Substitutions in a nanobody designed against LSEI_1724

The target is the UPF0342 protein LSEI_1724 from Lacticaseibacillus paracasei: MANVYDTANQMAADIKTTQEFQDLKKAFDLLKLDTVAYGLFQQFQQKQYEMQQKSMQGQDFTDDEVKSLQELGDKMRGIQPIQNLMAKEQGLSQMMDELNKIISQPIIDVYQGK

The starting binder is a 121-residue nanobody: QVQLQESGGGLVQPGGSLRLSCAASGFTKGLIGASWVRQAPGEGREWVSTIDWITGLTYYADSVEGRFTIARDNVKNTLYLLMDSLKSDDTAVYYCARSPSKLSYLGVVYWGQGTQVTVSS

A model of the two together, with the target as the first chain:
Amino acid sequence: MANVYDTANQMAADIKTTQEFQDLKKAFDLLKLDTVAYGLFQQFQQKQYEMQQKSMQGQDFTDDEVKSLQELGDKMRGIQPIQNLMAKEQGLSQMMDELNKIISQPIIDVYQGK
Amino acid sequence: QVQLQESGGGLVQPGGSLRLSCAASGFTKGLIGASWVRQAPGEGREWVSTIDWITGLTYYADSVEGRFTIARDNVKNTLYLLMDSLKSDDTAVYYCARSPSKLSYLGVVYWGQGTQVTVSS
């Protein structure tokens, strides 16, 4: 009998060997060397996370929240290590979406009569 | 719910340009992630570009940076991809995607049906 949790742990280990993961890790390590840029990135991430949680709860953003995020975005504009990291995050996100699709397909197939 | 409709694909010669559009209808408030993803025949989906709907910050895959421009129009609720200097390996079905998160694996992603772009000499 297969243990899906052992398989998931192996998949997590294999993710670390992918180009997408290695690119992200390299970009993050380079960003951390610039402590000012890294601090700004962390502020942006925290604010965006907070606003995302409100959105998932059906709440509207206030004008102040939108303006604050836009100001952080303006400060980050053109900071190459931040922009590079955020681009690598998108590449990894696409890989994770494909993995989720694969994992979900057997369940979807049940509802589609397969 | 949310419906996304791509348009603007077609056949173009290498070096040519196309503008893709993705019109959204339904409840899109809070969908801060807006992306283009493409799929060539026999391959997996490849991320192309993302715009943060609130800040206007843009991100591009290395393969398209400098050639493609992502933009949004909040009034028309429409996402755009301006593609310049097209190459044969840009041939793919292009999909738009909208999500409550810029990291799409953390939430529900809404997908369009895709529009075909073919770059052929």

The site is mostly helical. The binder's CDR1 loop sits near target S55, D60 and F61, CDR2 covers a patch including target F44, L69 and M86, and CDR3 follows the target helix from E89 to D97. Numbering is sequential along each chain and follows no antibody scheme.

All structures and binding outcomes here come from computation, not experiment. Each candidate carries one substitution and is compared with the reference, the best design so far.

The first candidate changes Y to W at position 59 in CDR2, where tyrosine rests against target M86 and A87. The substitution probably weakens predicted binding and is dropped. Tryptophan hydrogen-bonds to target Q83 but leaves A87, and the salt bridge from binder D62 to target K88 disappears. Such losses may outweigh the new bond.

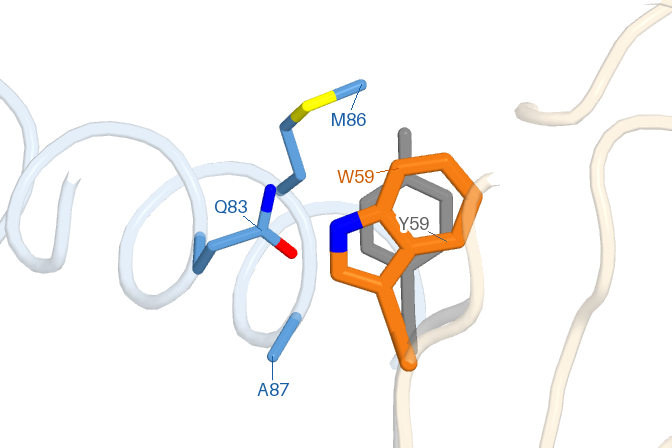
Y to W at position 59, with the old side chain gray, the new one orange, and target Q83, M86 and A87 blue. These views use one predicted model apiece and draw its polar contacts as dashes; the text follows the consensus of the predictions, so the two can differ.

Y to A at position 105 removes a CDR3 ring that lies against target S93 and M96. This candidate is predicted to bind about as strongly as the reference, which stays. Alanine touches target S93 and D97, and its backbone hydrogen bond shifts from D97 to S93, suggesting that the ring is dispensable.

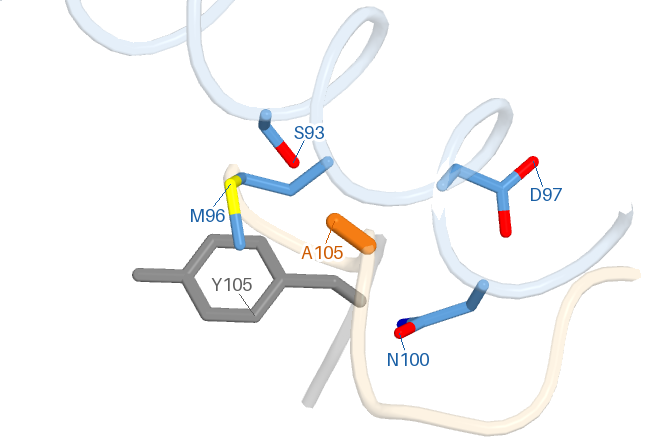
Y to A at position 105, with target S93, M96, D97 and N100.

K to T at position 29 replaces a CDR1 lysine that forms a salt bridge with target D60. The modelled hold on the target is far looser, so lysine stays. The candidate cannot be placed on the target with confidence. Losing the positive charge near D60 is a plausible cause, but there are no reliable contacts to confirm it.

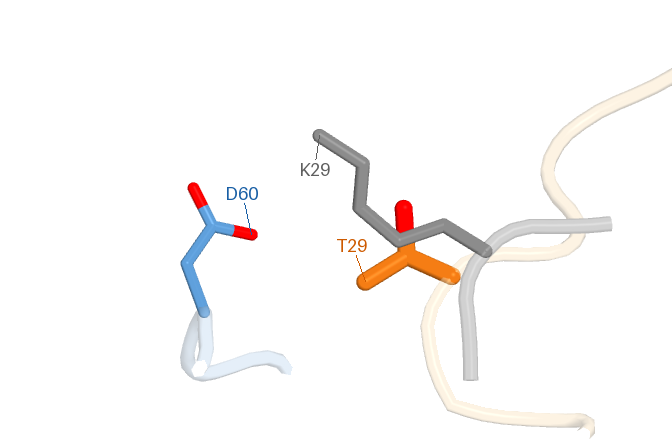
K to T at position 29, with target D60.

Y to E at position 105 puts an acid in place of the ring beside target S93 and M96. Predicted affinity appears about the same as that of the reference, which is retained. Glutamate sits near the like charge of target D97. New backbone hydrogen bonds from binder R45 to target Q94 and E98 may offset the repulsion.

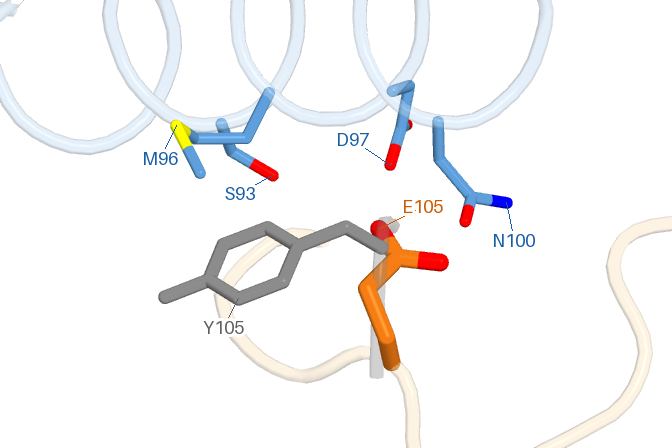
Y to E at position 105, with target S93, M96, D97 and N100.

S to L at position 101 enlarges a CDR3 residue that only grazes target Q52. The substitution leaves computed binding essentially as it is and is not kept. Leucine rests against Q52, but CDR1 loses contacts with target S55, D60 and F61, possibly cancelling any benefit.

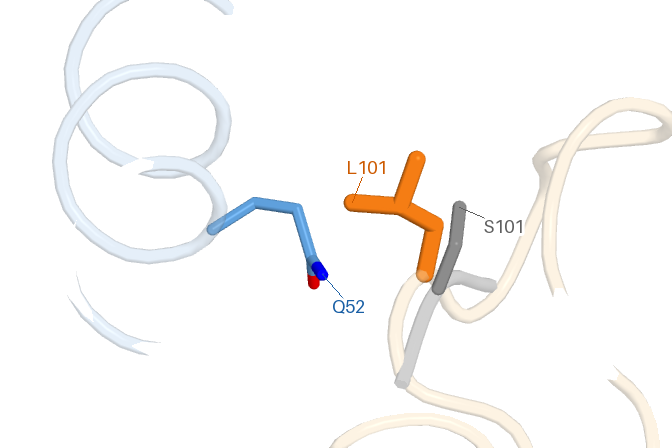
S to L at position 101, with target Q52.

G to R at position 30 adds a side chain to a CDR1 residue whose only contact is a backbone hydrogen bond to target S55. The candidate is predicted to bind more strongly than the reference and replaces it. Arginine keeps that bond, lies along target S55, G58, Q59 and D60, and hydrogen-bonds to the G58 backbone. It also takes over the D60 salt bridge from binder K29, so the gain may come from broader coverage of this target loop.

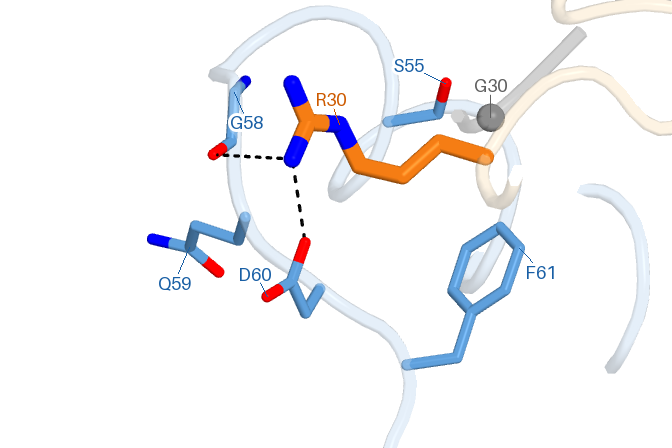
G to R at position 30, with target S55, G58, Q59, D60 and F61.

I to Y at position 32 alters a CDR1 residue touching target F61. The predicted hold is neither appreciably tighter nor looser, and isoleucine stays. Tyrosine reaches target Q48 as well as F61, while binder R30 loses some of its contacts, which suggests an even trade.

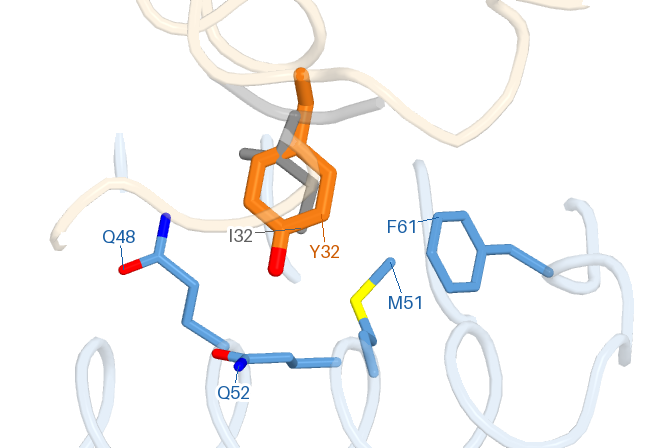
I to Y at position 32, with target Q48, M51, Q52 and F61.

Y to F at position 105 removes the hydroxyl from the ring against target S93 and M96. Computed affinity seems level with the reference, so tyrosine remains. Phenylalanine preserves both packing contacts, implying that the hydroxyl adds little.

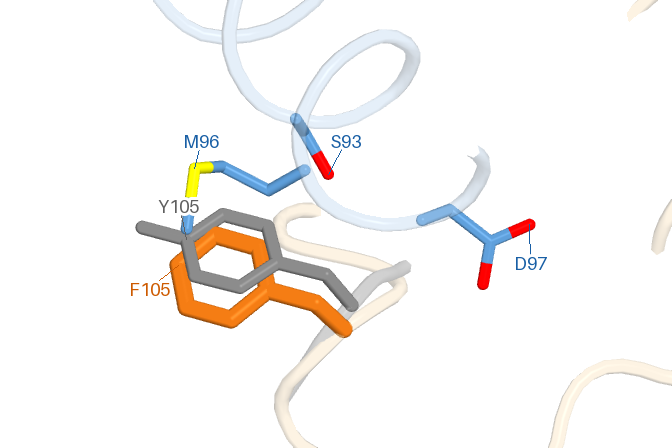
Y to F at position 105, with target S93, M96 and D97.

Y to W at position 59 returns, now on the reference carrying R30, where tyrosine touches target Q83, M86 and A87. The substitution leaves predicted binding about unchanged and is not adopted. Tryptophan keeps all three contacts and hydrogen-bonds to Q83, but binder D62 again loses its salt bridge with target K88, perhaps balancing the gain.

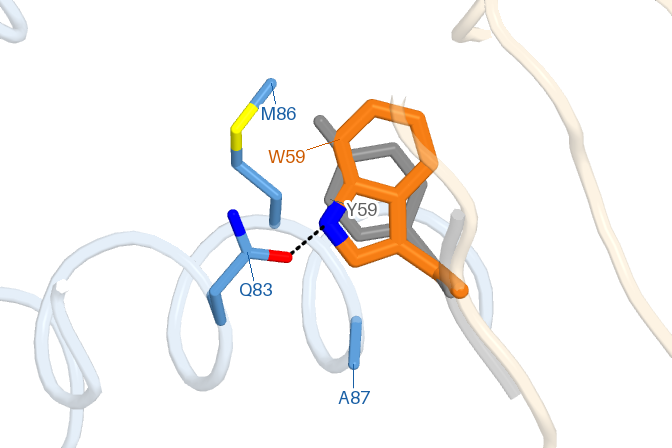
Y to W at position 59, with target Q83, M86 and A87.

T to A at position 50 trims a CDR2 residue that touches and hydrogen-bonds to target Q90. In the model, this candidate binds more strongly, and it becomes the reference. Alanine still touches Q90 without the hydrogen bond. Binder K29 regains its salt bridge with target D60, and binder K102 gains a backbone hydrogen bond to target Q52. The smaller side chain may let the loops settle more favorably.

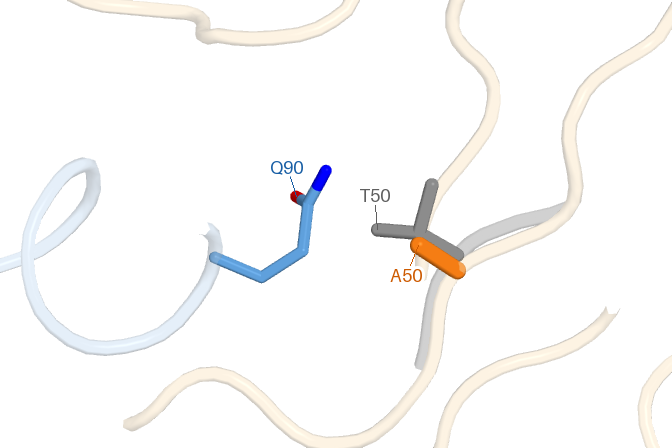
T to A at position 50, with target Q90.

L to W at position 57 enlarges a CDR2 residue nestled against target F44, G73 and R77. The expected hold is looser, and leucine stays. Tryptophan reaches target M76, Q83 and M86 but leaves F44, and binder K29 separates from target D60. The bulky ring may shift the binder despite touching more residues.

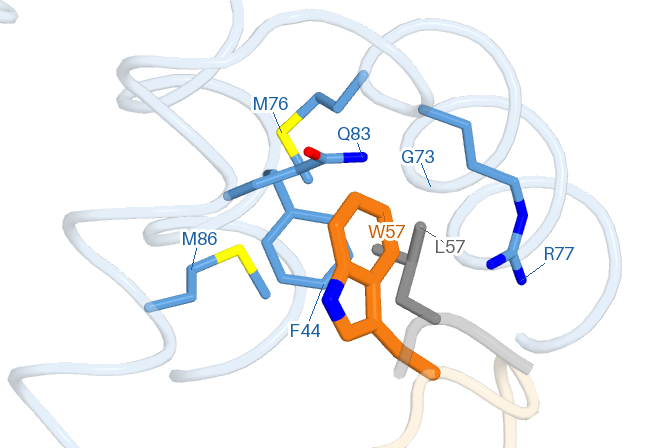
L to W at position 57, with target F44, G73, M76, R77, Q83 and M86.

L to T at position 57 puts a small polar residue in place of the same leucine against target F44, G73 and R77. Predicted affinity is lower than that of the reference, which stands. Threonine loses these contacts and only brushes target Q83 and M86. Both replacements give up F44, suggesting that leucine's size and nonpolar shape suit this patch.

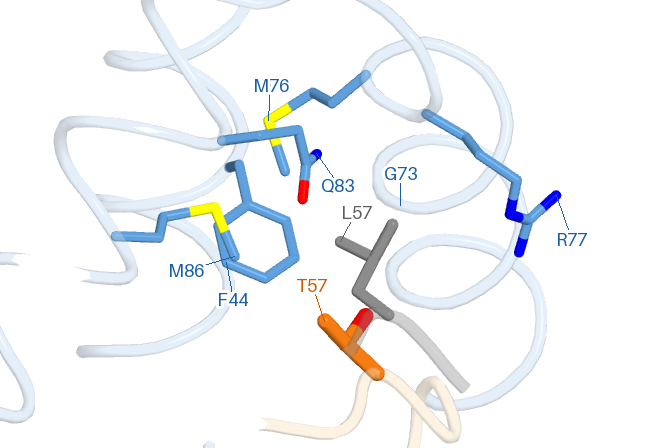
L to T at position 57, with target F44, G73, M76, R77, Q83 and M86.

R to S at position 30 shortens the residue that spans target S55, G58 and Q59 and pairs with D60. The substitution has little effect on computed binding, and arginine is retained. Serine hydrogen-bonds to target S55 through both backbone and side chain and touches F61, which may compensate for the lost salt bridge.

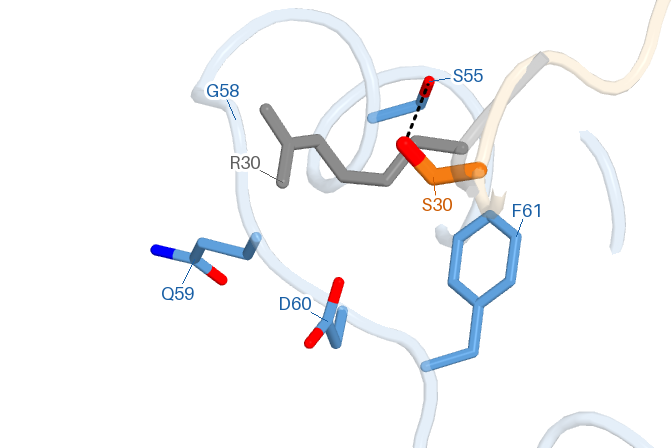
R to S at position 30, with target S55, G58, Q59, D60 and F61.

R to N at position 30 exchanges that same partner of target D60 for a neutral amide. The candidate is expected to bind about as strongly as the reference, which again stays. Asparagine hydrogen-bonds to target S55, D60 and the Q59 backbone, and touches F61. Together with serine, it suggests that polar contacts can stand in for charge here.

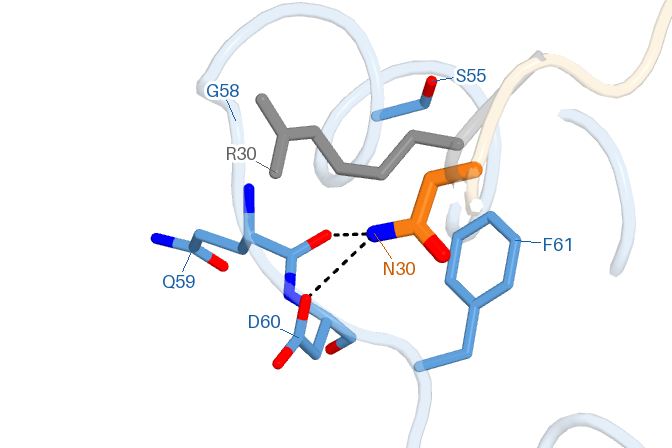
R to N at position 30, with target S55, G58, Q59, D60 and F61.

K to Y at position 102 replaces a CDR3 lysine that touches target Q48 and M86 and forms a salt bridge with E89. The predicted hold is tighter, making this candidate the reference. Tyrosine gives up the salt bridge and M86 but keeps Q48 and the backbone hydrogen bonds to target Q52 and Q90. Its own contacts do not explain the gain. New contacts from binder W47, P100 and S101 to target G91, S55 and Q52, respectively, may reflect better seating.

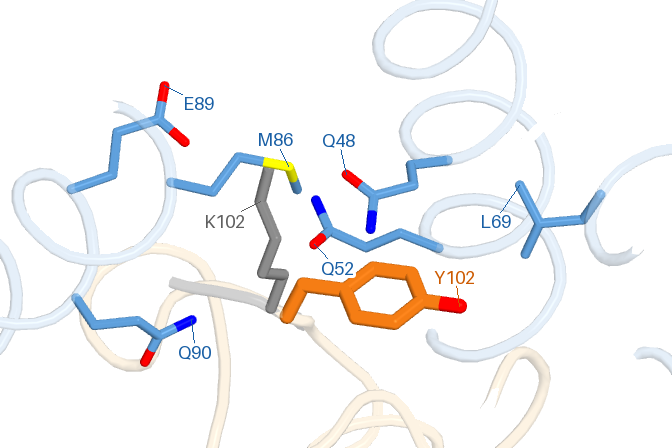
K to Y at position 102, with target Q48, Q52, L69, M86, E89 and Q90.

P to T at position 100 changes a CDR3 proline that rests on target S55 and M56, with a backbone hydrogen bond to S55. Modelled affinity appears about equal to that of the reference, and proline stays. Threonine makes only faint contact with target Q52. The contacts do not explain why these losses cost so little.

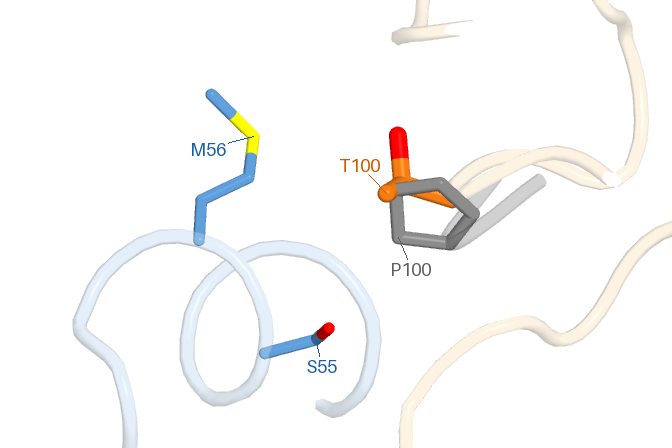
P to T at position 100, with target S55 and M56.

S to L at position 104 removes a CDR3 hydroxyl that hydrogen-bonds to target S93 and D97. The substitution leaves predicted binding much as it is and is not carried forward. Leucine keeps the backbone bond to S93 and lies against target Q94 and D97, so packing may make up for the lost hydrogen bonds.

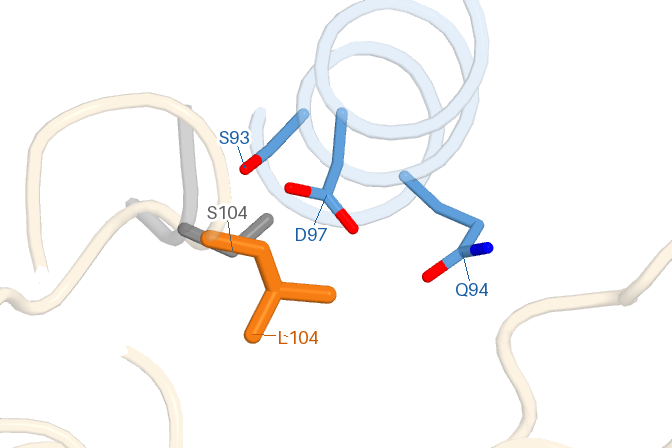
S to L at position 104, with target S93, Q94 and D97.

The best design combines G to R at position 30, T to A at position 50 and K to Y at position 102. It is predicted to bind far more strongly than the starting binder, with a confidently modelled interface.

Its sequence is: QVQLQESGGGLVQPGGSLRLSCAASGFTKRLIGASWVRQAPGEGREWVSAIDWITGLTYYADSVEGRFTIARDNVKNTLYLLMDSLKSDDTAVYYCARSPSYLSYLGVVYWGQGTQVTVSS

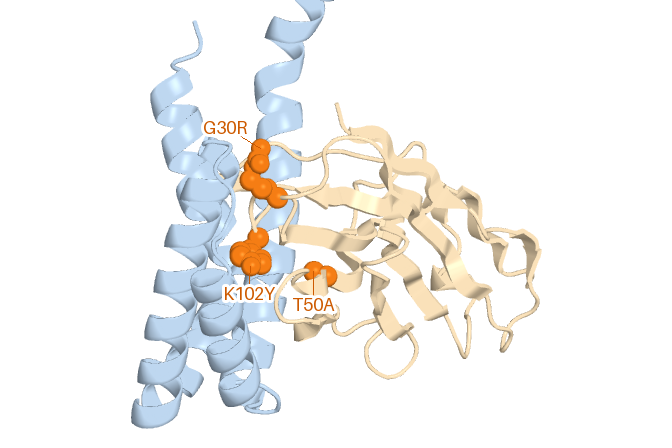
The final complex, with the target pale blue, the binder pale orange, and side chains that differ from the start as orange spheres.

The predictions favor a binder that engages the target loop around D60 along with the surrounding helices. In CDR1, that means lysine at position 29 and a polar side chain at position 30, where arginine improves on glycine and serine or asparagine later does about as well. In CDR2, they favor a small alanine at position 50 against target Q90 and a medium-sized, nonpolar leucine at position 57 against target F44. In CDR3, tyrosine is preferred to lysine at position 102, beside target Q48. Binder W47, D52, I54 and T55 also form part of the modelled interface, although no candidate tests them.

The substitutions to avoid are threonine at position 29, at least alongside glycine at position 30, and tryptophan or threonine at position 57. Tryptophan at position 59 is neutral at best, while binder positions 32, 100, 101, 104 and 105 tolerate the replacements tried without clear benefit. Overall fit appears to matter more than preserving every polar contact, since the substitutions at positions 50 and 102 each give one up and still improve predicted binding.